The target was an ArsR family transcriptional regulator from Bacteroidales.

Target sequence: MDVNYKIIDTRRIMDYISSCPEAVLVEDIIRHSGADKLRVYPALFELEQSGWLEVTEREELGAPMMVRQQR

Starting antibody Fv, numbered sequentially along each chain: VH: QVQLVQSGAEVKKPGASVKVSCKGSGYTFTSHNMHWVRQAPGQRLEWIGEIYPAIGGTKYNQKFKGRVTLTVDISASTAYMELSSLRSEDTAVYYCARGNPELLSSFDIWGQGTLVTVSS VL: DVVMTQSPLSLPVTPGEPASISCRSSQSLYLFFGIILLNWYLQKPGQSPQLLIYGASNRASGVPDRFSGSGSGTDFTLKISRVEAEDVGVYYCMQSFRRPFTFGQGTKVEIK

All structures and effects were computed rather than measured, with each outcome drawn from a comparison of predicted interfaces.

The first round tested light-chain I35M, which was predicted to be beneficial. In CDR-L1, isoleucine had rested against target Ile7, whereas methionine reached both Ile7 and Thr10. The longer, flexible side chain probably covered this helix better. Heavy-chain Ser105 also gained a hydrogen bond to target Arg11. This variant became the working design.

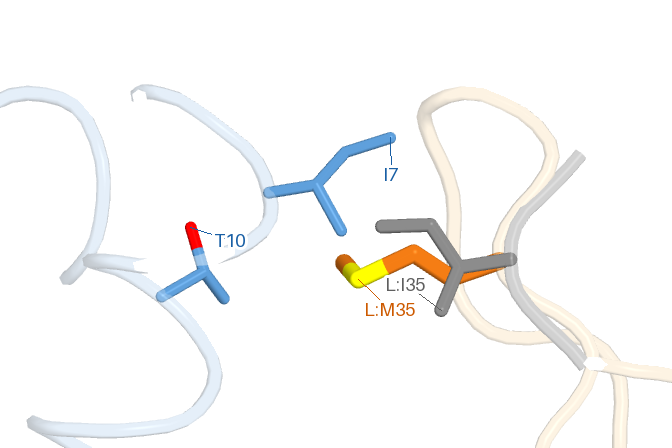
Light-chain I35M beside target Ile7 and Thr10, with the old side chain gray, the new one orange and target residues blue. Here and below, any dashes link polar atoms that lie close in one sampled model; the text counts only contacts that most of the models share.

Heavy-chain Y52V, in CDR-H2, was predicted to be neutral. Tyrosine had contacted target Tyr16 and Ser19 and hydrogen-bonded to the target backbone at His32 and Ser33, while valine only grazed Ser19. Losing so much at no clear cost suggested that the tyrosine contributed little overall. The working design stayed as it was.

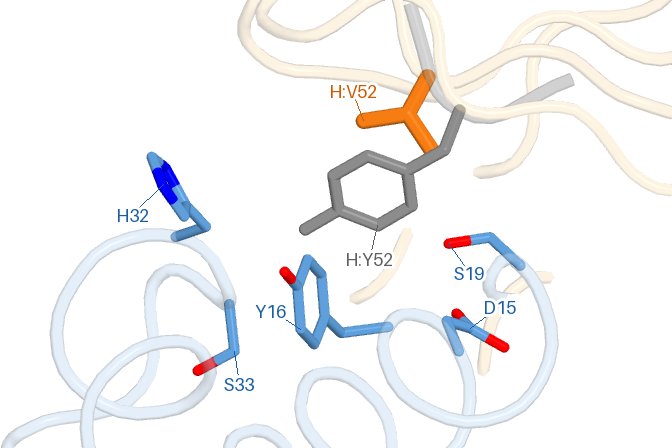
Heavy-chain Y52V with target Tyr16, Ser19, His32 and Ser33.

Light-chain F33Q left predicted binding about the same and was not kept. The CDR-L1 phenylalanine had lain against target Lys6, Ile7 and Glu46. Glutamine gave up Ile7 but hydrogen-bonded to Lys6 and Glu46, so polar contacts may have compensated for lost nonpolar ones.

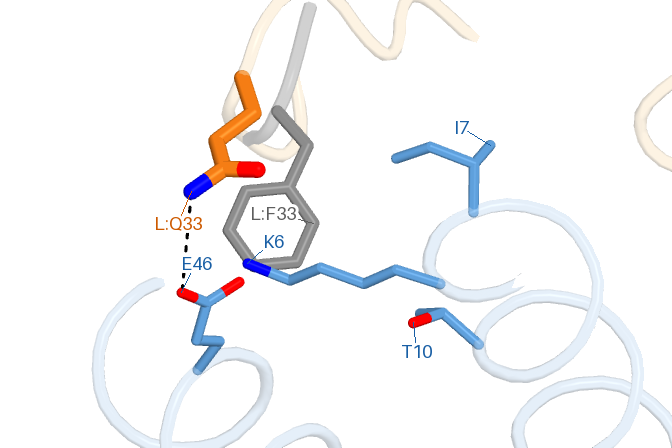
Light-chain F33Q with target Lys6, Ile7 and Glu46.

With heavy-chain P101D, predicted binding was much weaker. Aspartate kept proline's contact with target Arg12 and added a salt bridge, but heavy-chain Tyr52 and Thr58 lost hydrogen bonds to the target backbone. Proline, which was retained, may have held CDR-H3 in a shape worth more than the new charge pair.

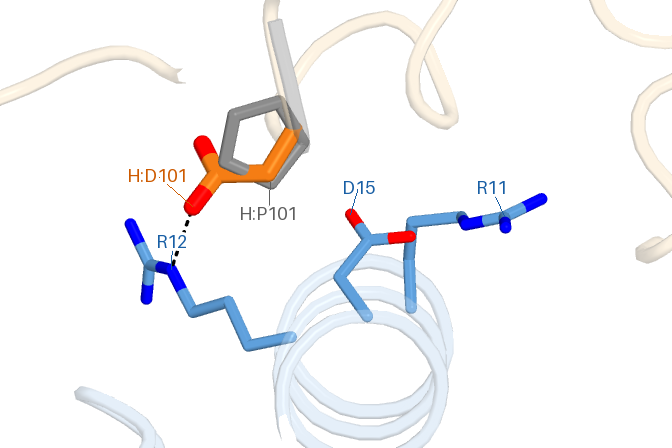
Heavy-chain P101D with target Arg11, Arg12 and Asp15.

The fifth round combined heavy-chain I55W/light-chain M35L, and the predicted effect was neutral. Tryptophan kept isoleucine's contact with target Tyr16 and exchanged His32 for a hydrogen bond to Ser19, while heavy-chain Tyr52 lost its hold on target Tyr16 and His32. Leucine, like methionine, touched target Ile7 and Thr10. Gains and losses may have cancelled, and neither mutation was carried forward.

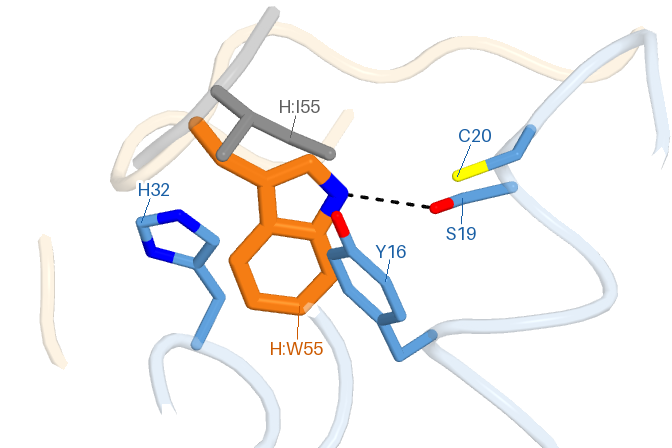
Heavy-chain I55W with target Tyr16, Ser19 and His32.

Light-chain L31Y was predicted to be strongly deleterious. This CDR-L1 leucine had nestled among target Met14, Leu47 and Trp52. The tyrosine variant could not be placed reliably, so its contacts were unknown. A larger ring with a polar hydroxyl plausibly did not fit that hydrophobic patch, and leucine stayed.

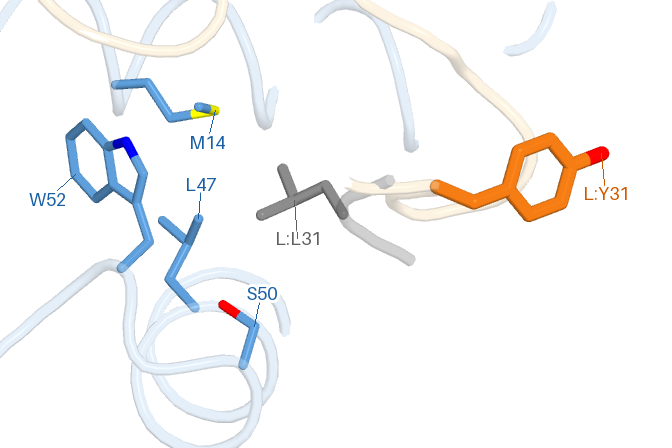
Light-chain L31Y with target Met14, Leu47, Ser50 and Trp52.

Next came light-chain R99Y, in CDR-L3, which had a negative predicted effect. Arginine had formed a salt bridge with target Asp15 and a hydrogen bond with target Ser18, whereas tyrosine merely leaned on Ser18. Those polar bonds apparently outweighed any repulsion from nearby target Arg11. The mutation was dropped.

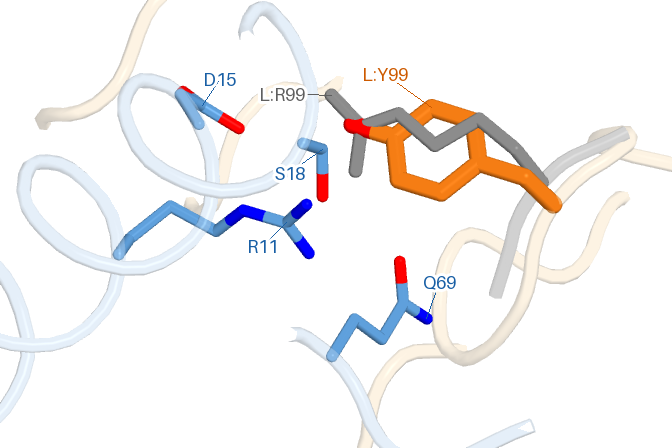
Light-chain R99Y with target Arg11, Asp15 and Ser18.

For heavy-chain Y52F/light-chain F97V, predicted binding was much stronger. Without the hydroxyl, the heavy-chain ring lost its hydrogen bonds to the backbone of target His32 and Ser33, and traded Tyr16 for Asp15 while keeping Ser19. In CDR-L3, valine preserved the backbone hydrogen bond to target Trp52 but no longer pressed against it. Heavy-chain Leu104 and light-chain Met35 both gained contact with target Arg11. The smaller side chains may have let the interface settle differently, though neither mutation could be credited alone. Both entered the working design.

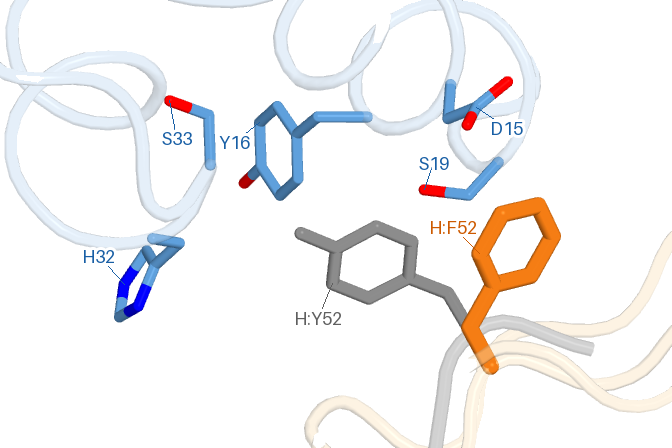
Heavy-chain Y52F with target Asp15, Tyr16, Ser19, His32 and Ser33.

Heavy-chain S105T/light-chain G34A was predicted to be deleterious and was set aside. In CDR-H3, threonine kept serine's hydrogen bond to target Asp15 and added one to Arg11. In CDR-L1, alanine, like glycine, only brushed target Ile7. These contacts did not explain the decline, although elsewhere heavy-chain Phe52 lost contact with target Asp15, and light-chain Leu31 with target Ser50. Either mutation could have been responsible.

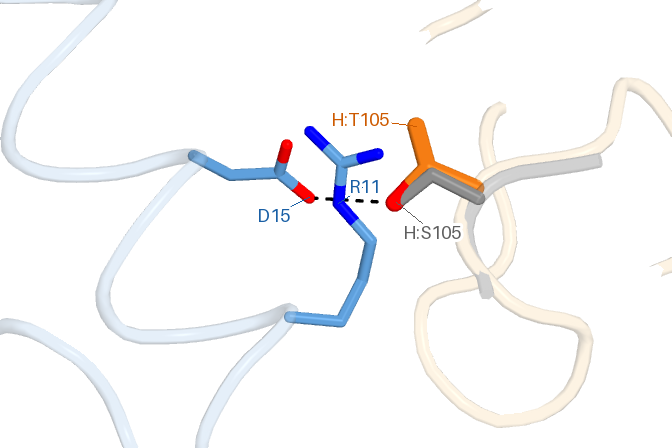
Heavy-chain S105T with target Arg11 and Asp15.

The tenth round repeated light-chain R99Y on the updated working design, and predicted binding was again weaker. Tyrosine still touched target Ser18, but the hydrogen bond to it and the salt bridge to target Asp15 were gone. The same loss in two backgrounds strengthened the inference that these bonds mattered, and arginine remained.

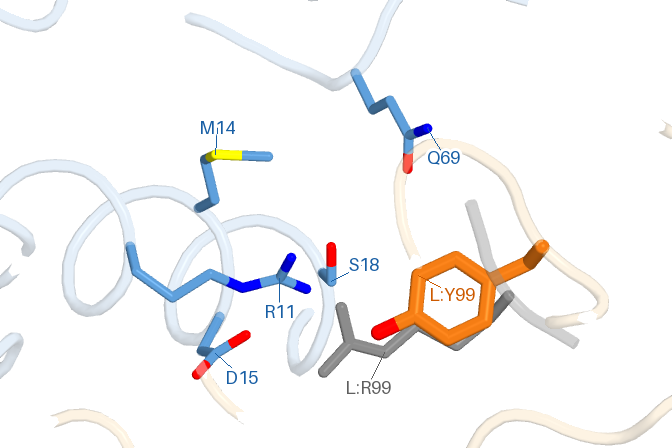
Light-chain R99Y with target Arg11, Met14, Asp15 and Ser18.

Heavy-chain E102R, a charge reversal in CDR-H3, made no appreciable difference to predicted binding. Both side chains lay against target Ile8, and arginine brought a like charge near target Arg12 without evident penalty. Charge therefore seemed unimportant here. The working design kept glutamate.

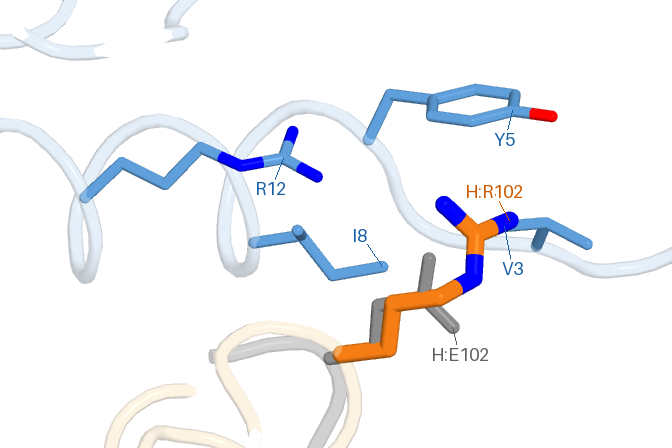
Heavy-chain E102R with target Ile8 and Arg12.

The predicted effect of heavy-chain S105D was strongly negative. Aspartate still touched target Arg11, but it replaced serine's hydrogen bond to target Asp15 with a close approach of negative charges. Repulsion and the loss of a hydrogen-bond donor were the likely causes. Heavy-chain Leu104 also lost contact with target Arg11, and the mutation was discarded.

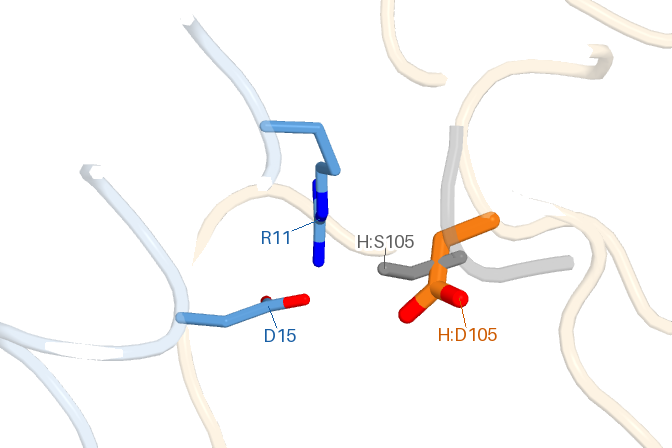
Heavy-chain S105D with target Arg11 and Asp15.

Light-chain L37F/V97L gave much weaker predicted binding. Phenylalanine added target Arg11 to the existing Met14 contact, and leucine at position 97 restored packing against target Trp52. Across the interface, however, heavy-chain Phe52 came away from target Asp15 and Ser19, and heavy-chain Leu104 from target Ile7. Extra light-chain bulk may have displaced the heavy chain, though the two mutations were not tested separately. Neither was kept.

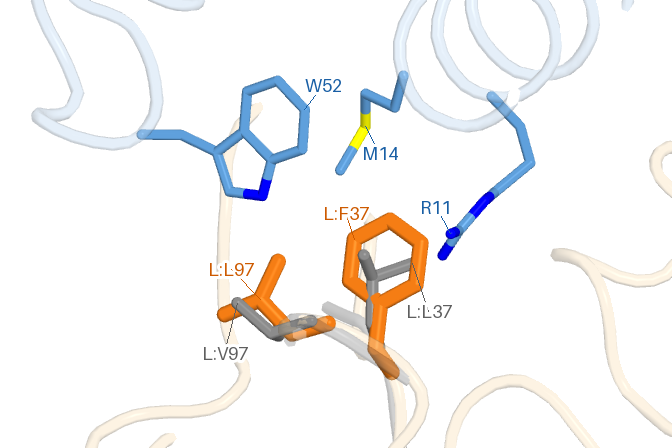
Light-chain L37F/V97L with target Arg11, Met14 and Trp52.

Light-chain F32K was predicted to be deleterious. The CDR-L1 ring had sat against target Thr10 and Glu46. Lysine contacted target Gln49 instead and formed no salt bridge with Glu46. A broad nonpolar surface seemed to suit this spot better than a complementary charge, and phenylalanine was retained.

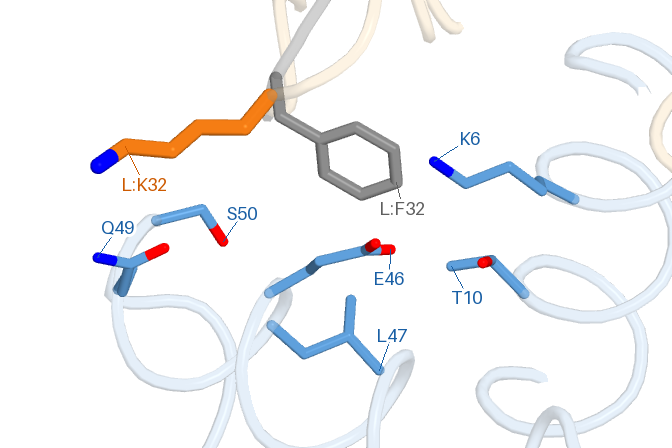
Light-chain F32K with target Thr10, Glu46 and Gln49.

Heavy-chain G57N had a positive predicted effect. Glycine at this CDR-H2 position had made no lasting contact, whereas asparagine touched target Ser19 and hydrogen-bonded to it. A short amide probably suited the serine at the edge of the site. Light-chain Arg99 also gained packing against target Asp15, and the mutation joined the working design.

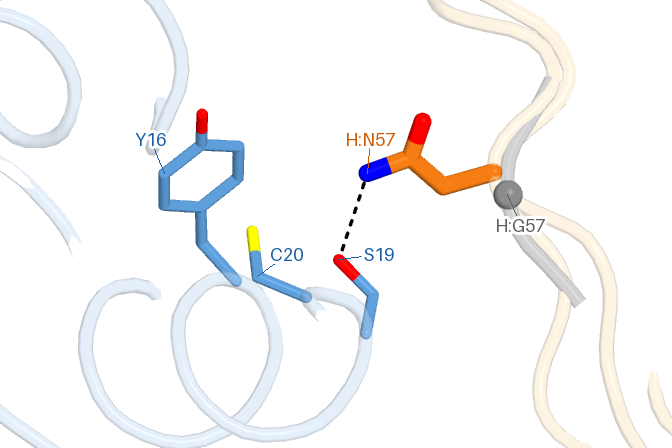
Heavy-chain G57N with target Tyr16, Ser19 and Cys20.

The best design overall carried heavy-chain Y52F/G57N and light-chain I35M/F97V. Its interface was modelled with confidence, and its predicted binding was much stronger than that of the starting antibody.

Final sequence: VH: QVQLVQSGAEVKKPGASVKVSCKGSGYTFTSHNMHWVRQAPGQRLEWIGEIFPAIGNTKYNQKFKGRVTLTVDISASTAYMELSSLRSEDTAVYYCARGNPELLSSFDIWGQGTLVTVSS VL: DVVMTQSPLSLPVTPGEPASISCRSSQSLYLFFGMILLNWYLQKPGQSPQLLIYGASNRASGVPDRFSGSGSGTDFTLKISRVEAEDVGVYYCMQSVRRPFTFGQGTKVEIK

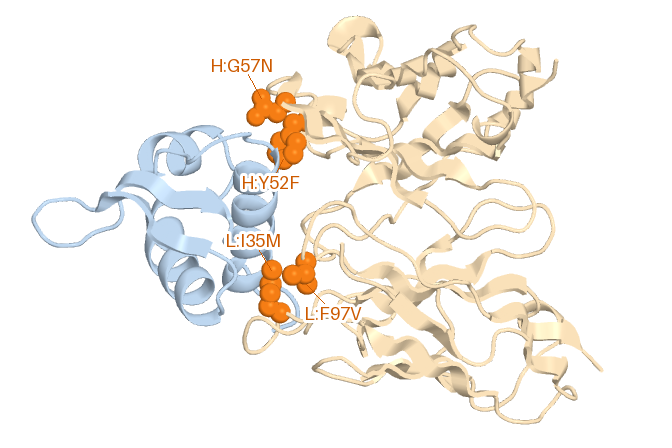
The whole final complex, with the target pale blue, the binder pale orange and side chains that differ from the start as orange spheres.

Taken together, the predictions favored nonpolar side chains over target Ile7, Thr10, Met14 and Trp52. On the light chain, that meant leucine at 31, phenylalanine at 32 and a residue at 35 able to reach target Thr10, such as methionine. Around target Asp15, Ser18 and Ser19, they favored hydrogen-bond donors: heavy-chain Ser105 and Asn57, and the positively charged light-chain Arg99. Heavy-chain Phe52 and light-chain Val97 were favored as a pair, while light-chain 33 and heavy-chain 102 tolerated quite different chemistry.

The predictions disfavored tyrosine at light-chain 31 or 99, lysine at light-chain 32, and aspartate at heavy-chain 101 or 105. They also disfavored enlarging light-chain 37 and 97 together, or heavy-chain 105 together with light-chain 34. A new local contact was not enough to improve predicted binding, so each mutation was best judged by what happened across both chains.